Client: The target is an Mss4-like protein from Saccharomycetales.

Target sequence: MSYLTYEEAKDFENAILRCPFEKCNARLIKLLPALLETKTVITGAPEMTRESTQFFKVNDVWDFDNIGVLRPAELKTELSVVGPLAKVERLLICSDCDRGPLGFAGFKDDSETDVKKLSYFLSCESVLYDKQ

Starting nanobody, numbered sequentially along the chain: QVQLQESGGGLVQTGGSLRLSCKASGRTESIGEMAWSRQAPGKQREFVASIDWSDGSTYYSGSVKGRFTVSRDNAKETVYLQMNDLKPEDSAVYYCAAKAETPSSDPDIIHIYWGRGTQVTVSS

Here is the predicted structure of the unmutated complex.
Amino acid sequence: MSYLTYEEAKDFENAILRCPFEKCNARLIKLLPALLETKTVITGAPEMTRESTQFFKVNDVWDFDNIGVLRPAELKTELSVVGPLAKVERLLICSDCDRGPLGFAGFKDDSETDVKKLSYFLSCESVLYDKQ
Amino acid sequence: QVQLQESGGGLVQTGGSLRLSCKASGRTESIGEMAWSRQAPGKQREFVASIDWSDGSTYYSGSVKGRFTVSRDNAKETVYLQMNDLKPEDSAVYYCAAKAETPSSDPDIIHIYWGRGTQVTVSS
């Protein structure tokens, strides 16, 4: 099975992002132009499955085909300010195999508590790019 | 695991109404929220409406607010989407989705399940 590089995938019609783990590879989200436009550099992110510097912003958790959202029992203080977020509240995992982290989520404002206001970030490096 | 089956789609004239149903089966006691999304050809899937399973709170996208109503039937593990005053731009495949919590002694995990979709076509 040959997966695409990011550069190949951004030019491929309807590429799919998949769980990076062998014997899983579940669909995570379709790489539509709107998602591509969200790519941003984030430093200080939580440790991801692969070394990660770039992330897609997912506006609504319902945009995922398959995602698990983990509330870790403890987050270190280094996760308080990450990119555009004032605090990191969640890690993203594959809901099929429960492995990750594949991304993270949190709030732009430290006082925000409404989970509907979470911003989600999926690691560009911790996913596979597939033709379909 | 949670399985979702949509029904009630079809062809309707502009200004008409349809009611979609989504039956959940499997580990339905773990469901915390259900939602409807839709996708027209060549467009991104977009959120339509959701209903919180614990308190019944409902949420709507701006494009459907006032015309669509999401509701549930506690006894049947079923969610409905009542669609009124339908417009051609409402034509899409409508998908049901569920957020389900898997009990855990450590971290809480939330899984998202999707149905296969049901086609709604609104003719001029």

Consultant: All the structures and outcomes here are computed rather than measured, so any statement about binding is a prediction.

Client: The first trial is A97T, in the binder's CDR3, where the alanine lies against the target's W62. What happens?

Consultant: The design ranks far lower, and no reliable complex is predicted. Threonine adds a branch and a hydroxyl group, and the space beside the tryptophan probably has no room for them.

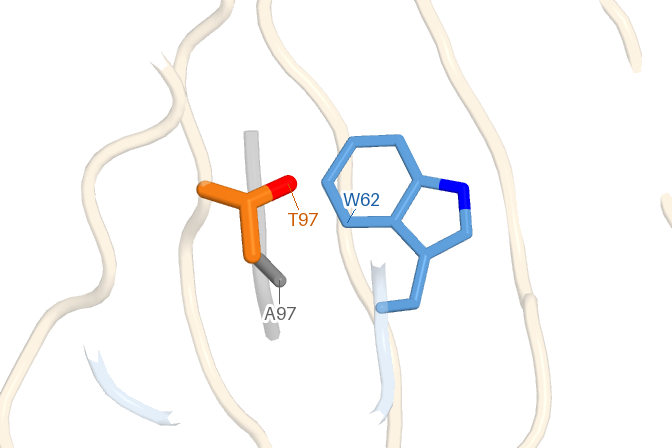
Binder mutation A97T beside target W62, with the old side chain gray, the new one orange and target residues blue. These views use one predicted model apiece and draw its polar contacts as dashes; only those that persist from model to model count as bonds in the text.

Client: What about I110E, also in CDR3? The isoleucine makes a backbone-to-backbone hydrogen bond with V69, in a target strand.

Consultant: The modelled interaction gets much stronger, making this the best design so far. The backbone bond remains, and the binder's I112 trades contact with target V61 for F64. Glutamate may suit the positive charge of the target's nearby R71, but no salt bridge appears at position 110, so the contacts leave the gain largely unexplained.

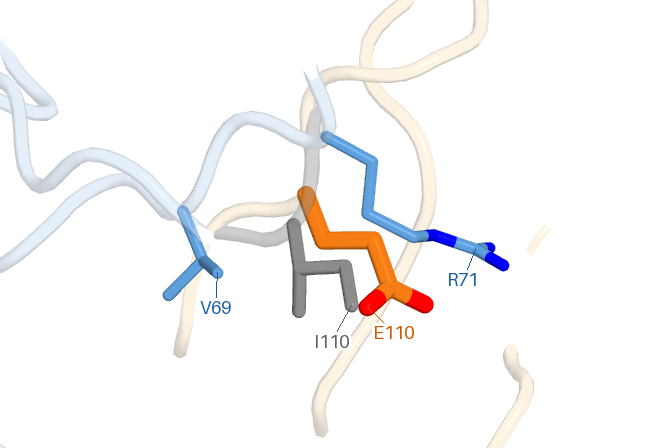
Binder mutation I110E with target V69 and R71.

Client: Keeping E110, what does I112L do? That CDR3 isoleucine rests on the target's W62, F64 and I67.

Consultant: Predicted binding is essentially unchanged, and I112 stays. Leucine touches target V61, W62 and I67, while the binder's W114 loses its hydrogen bond to the backbone of target F64. This hydrophobic patch seems to accept either shape of side chain.

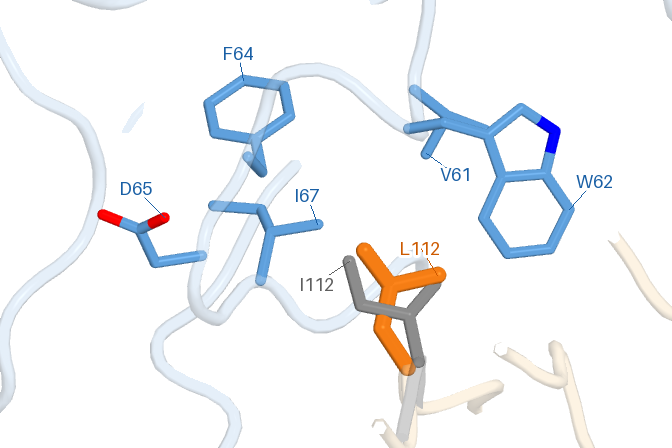
Binder mutation I112L among target V61, W62, F64, D65 and I67.

Client: And D106L, where the CDR3 aspartate only grazes the target's L70?

Consultant: It ranks lower than the best design so far. Leucine merely brushes target L70 and D98. The binder's I112 shifts from target F64 to V61, and binder W114 loses its bond to the F64 backbone. A likely cost is leaving a hydrophobic side chain with little to bury itself against.

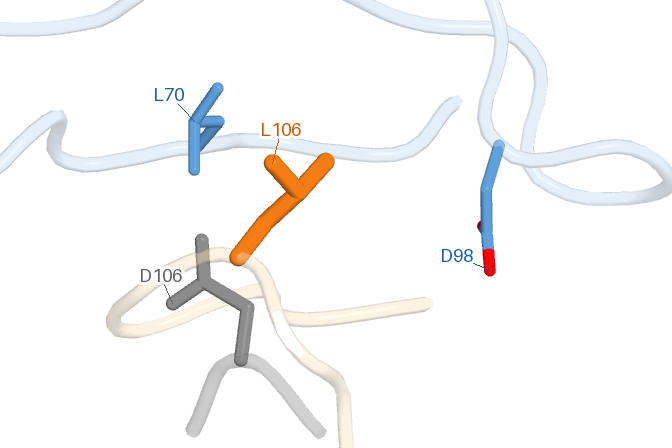
Binder mutation D106L near target L70 and D98.

Client: In CDR3, H111 sits against the target's S95 and hydrogen-bonds to both its backbone and target D98. How does H111F fare?

Consultant: Predicted binding is greatly reduced, with no dependable docked structure. Phenylalanine keeps a flat ring but lacks the nitrogens that let histidine form hydrogen bonds. This polar target loop appears to need those bonds.

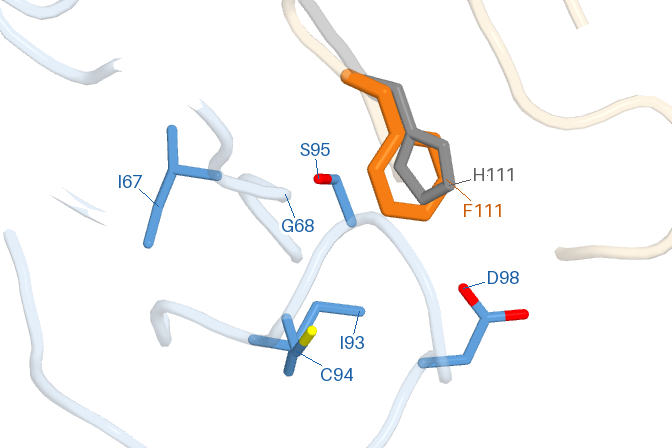
Binder mutation H111F with target I93, C94, S95 and D98.

Client: The next trial combines E33Y in CDR1, Y59F in CDR2 and E110L. The binder's E33 touches target W62, Y59 touches target K116, and E110 has its backbone bond to target V69.

Consultant: Together they rank far lower, and the binder has no convincing placement. Two negative charges and a hydroxyl disappear at once. Putting a hydrophobic residue back at 110 may undo the earlier gain, but no single mutation can be blamed.

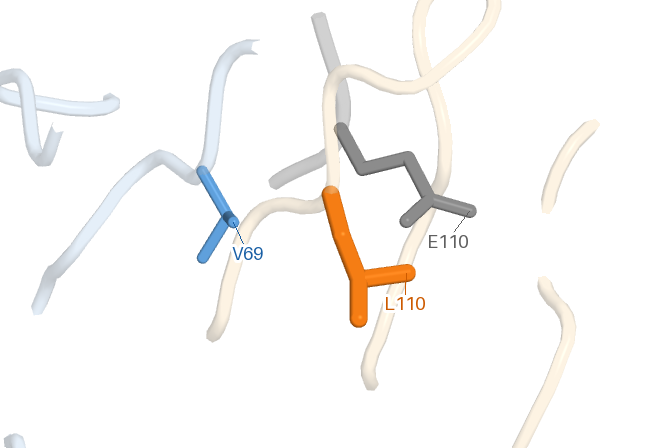
Binder mutation E110L beside target V69.

Client: What about E33Q alone, changing that glutamate next to the target's W62?

Consultant: This also ranks far below the best design so far, without a trustworthy complex. Glutamine is about the same size but neutral, which suggests that the charge matters. In the starting design, E33 forms a salt bridge with the target's K116. That bridge is not evident in the best design so far, though a looser attraction could still help.

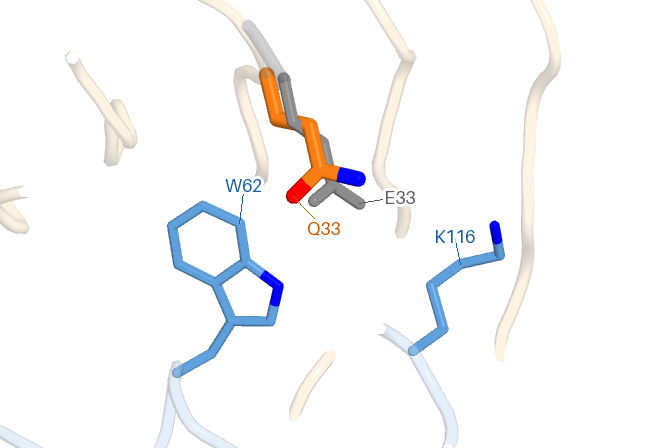
Binder mutation E33Q with target W62 and K116.

Client: Then comes K99L in CDR3. The lysine lies along the target's W62.

Consultant: Predicted binding is greatly improved, and this becomes the best design so far. Leucine contacts both V61 and W62 on a target helix. The binder's F47 now reaches target K116, and Y59 hydrogen-bonds to target D114. Binder I112 gains a backbone bond with target I67 while leaving F64.

Leucine probably fits this hydrophobic surface better. It also removes a positive charge that, in the starting design, sits close to the like charge of target K116.

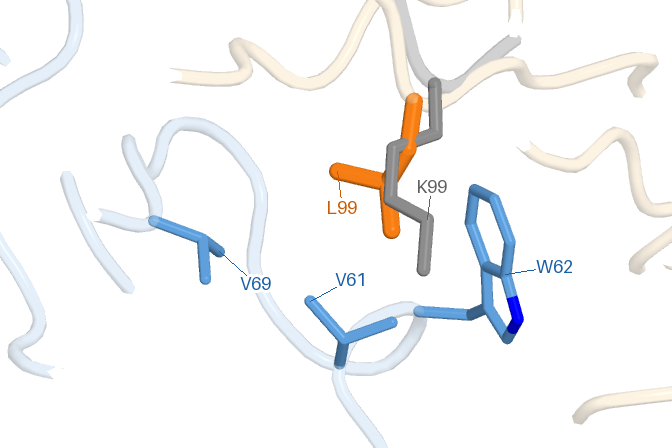
Binder mutation K99L with target V61, W62 and V69.

Client: With E110 and L99 in place, what do D52F, S104I and I109R do together? In CDR2, D52 just brushes target V115. In CDR3, S104 has no lasting target contact, and I109 rests on target L70 and I93.

Consultant: The modelled interaction gets stronger, and all three carry forward into the best design so far. F52 lies against target V115 and K116, while I104 only skims target D98. R109 keeps the contacts with L70 and I93 and adds a salt bridge to D98, as its long carbon chain and charged tip allow.

Around target K116, the binder's E33 regains its salt bridge and S50 adds a hydrogen bond, while F47 loses contact. Binder P107 gains contact with target L70, and the bond from Y59 to target D114 goes. F52 and R109 are plausible contributors, but neither is tested alone.

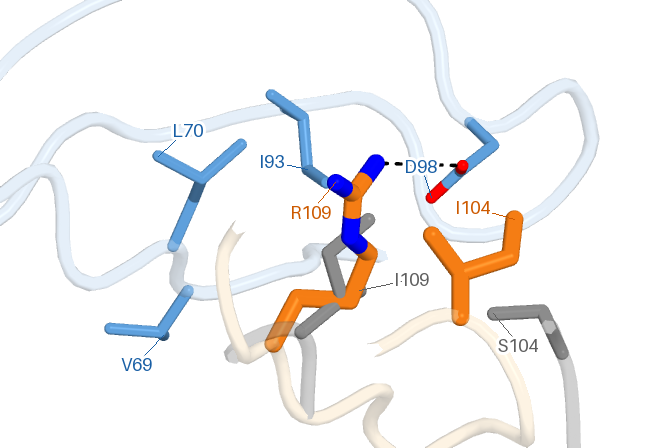
Binder mutations I109R and S104I with target V69, L70, I93 and D98.

Client: On that design, how does A97F do? The binder's alanine still sits against target W62.

Consultant: It ranks far lower, and the prediction cannot settle on a bound arrangement. Two aromatic rings can stack well, but only if there is space. Along with the threonine result, this suggests that position 97 needs to stay small.

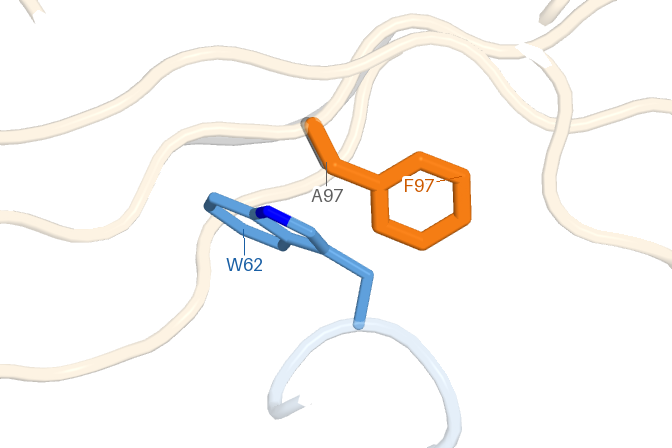
Binder mutation A97F beside target W62.

Client: What of A35P, A97W and D108E together? A35, in CDR1, and A97 both touch target W62, and D108, in CDR3, shares a backbone hydrogen bond with target R71.

Consultant: Predicted binding is sharply reduced, and no credible complex emerges. Tryptophan at 97 fits the pattern of crowding, and proline could distort the binder's backbone at 35. D108E keeps its charge, and its own effect cannot be separated out.

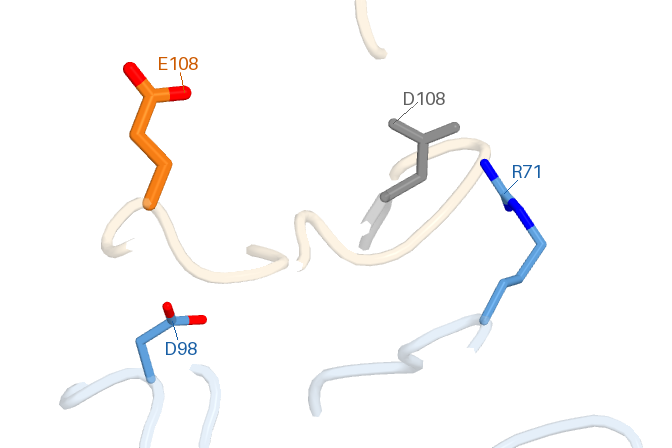
Binder mutation D108E near target R71 and D98, with the variant laid onto the earlier design's pose.

Client: And E110W, replacing the glutamate whose backbone bonds to target V69?

Consultant: The modelled interaction gets much weaker. The backbone bond survives, though the binder's H111 no longer nestles against target D98. Isoleucine, glutamate and tryptophan all make that bond, so it cannot explain their differences. The position seems to prefer an acidic side chain to a hydrophobic one, perhaps because target R71 is near.

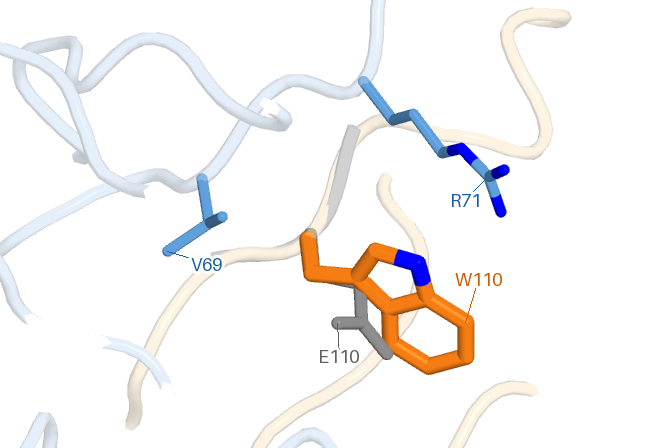
Binder mutation E110W with target V69 and R71.

Client: How about P107L? That CDR3 proline lies against the target's L70 and P72.

Consultant: The design ranks lower. Leucine keeps target L70 but loses P72. The binder's D108 gains contact with target R71, while H111 sits less snugly against target D98. Proline's rigid ring may both match this surface and hold the binder's loop in shape.

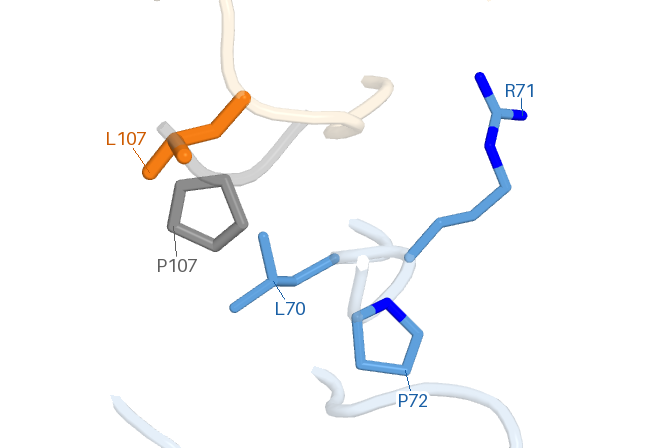
Binder mutation P107L with target L70, R71 and P72.

Client: Another trial joins F52M, A98R and I112G. The binder's F52 contacts target V115 and K116, and A98, in CDR3, grazes target W62. I112 touches target W62, N66 and I67, with a backbone bond to I67.

Consultant: It falls far below the best design so far, with no reliable docking. Glycine removes a hydrophobic side chain and loosens the backbone, arginine brings bulk and charge near W62, and methionine gives up an aromatic ring. Any of these could be responsible.

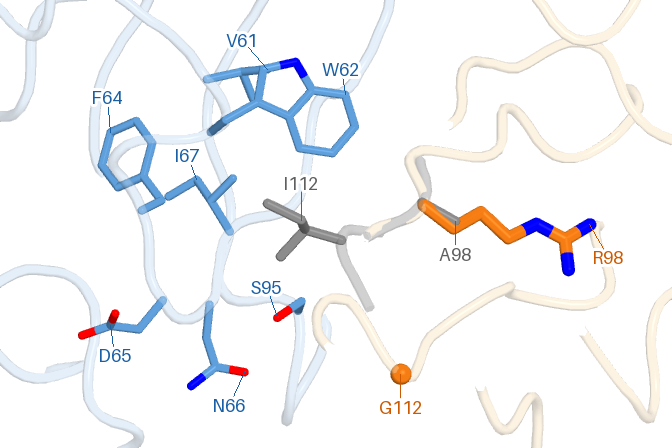
Binder mutations I112G and A98R near target W62, N66 and I67, with the variant laid onto the earlier design's pose.

Client: What happens with A35K, D108N and R109G? The binder's A35 touches target W62, and D108 has its backbone bond to target R71. R109 contacts target L70 and I93 and forms the salt bridge with D98.

Consultant: Predicted binding is much reduced, and the binder's position becomes uncertain. Glycine cannot supply the arginine's packing or charge, asparagine drops a negative charge near R71, and lysine puts a long, charged chain beside W62. Their separate effects are unknown.

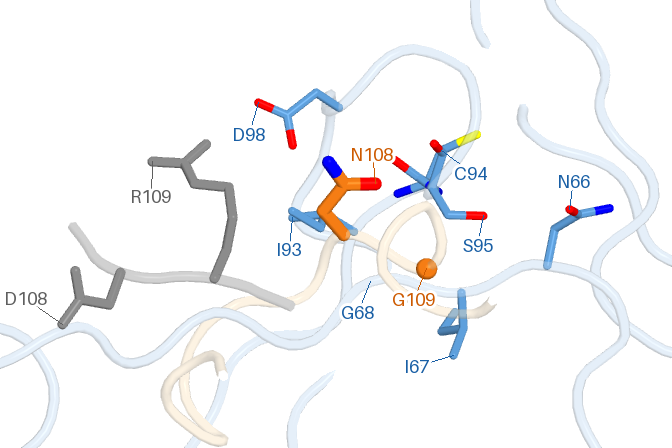
Binder mutations R109G and D108N near target I93, S95 and D98, with the variant laid onto the earlier design's pose.

Client: And A35W alone, at that same alanine against target W62?

Consultant: The design ranks far lower. The new tryptophan touches target V61 and W62, and the binder's S50 meets W62. Binder D55 forms a salt bridge with target K116, which S57 also touches. However, E33 loses both its W62 contact and its K116 salt bridge, and S50 loses its hydrogen bond to K116. The large ring probably displaces a better arrangement, which the added contacts do not make up for.

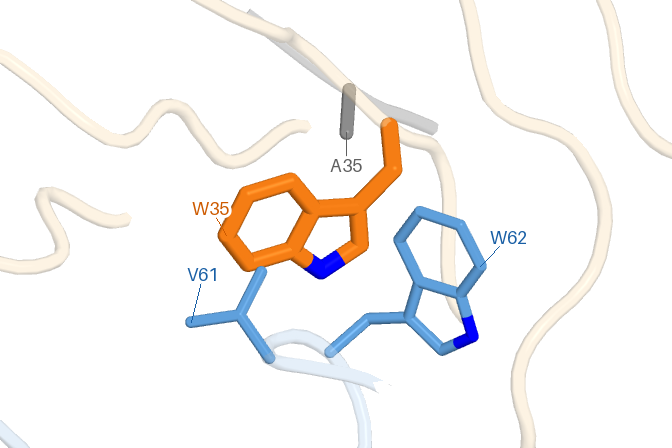
Binder mutation A35W with target V61 and W62.

Client: Which design is best overall?

Consultant: The one carrying D52F, K99L, S104I, I109R and I110E. It ranks far higher than the start, and its interface is predicted with confidence.

Final sequence: QVQLQESGGGLVQTGGSLRLSCKASGRTESIGEMAWSRQAPGKQREFVASIFWSDGSTYYSGSVKGRFTVSRDNAKETVYLQMNDLKPEDSAVYYCAALAETPISDPDREHIYWGRGTQVTVSS

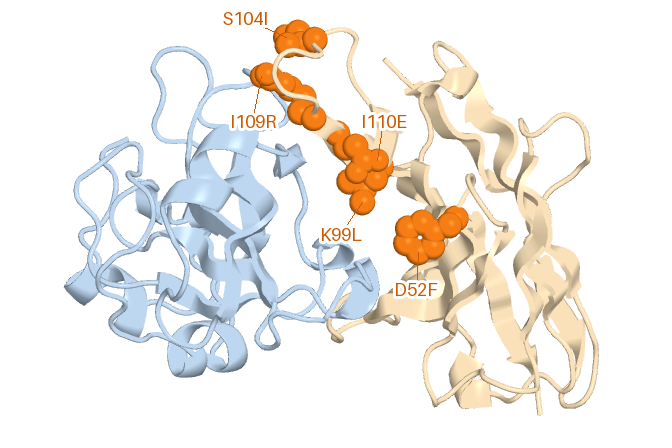
The whole final complex, with the target pale blue, the binder pale orange and the side chains that differ from the start as orange spheres.

Client: So what does this target want from a binder?

Consultant: The predictions favor a close fit around the target's W62: small alanines at binder positions 35 and 97, leucine at 99, and isoleucine or leucine at 112. The binder's framework F47 and W114 also touch that ring, while R45 bonds to the nearby target backbone and forms a salt bridge with target D65. Beside target K116, they favor an acidic residue at 33, accompanied in the final design by S50, F52 and Y59.

Along the target's stretch from I67 to R71, binder positions 108, 110 and 112 supply backbone hydrogen bonds, with glutamate preferred at 110 and proline at 107. The binder's E101 forms a salt bridge with target R71. Target S95 and D98 appear to suit polar partners, namely histidine at 111 and possibly arginine at 109.

The predictions argue against enlarging 35 or 97, neutralizing 33, keeping lysine at 99, and placing hydrophobic side chains at 106, 110 or 111.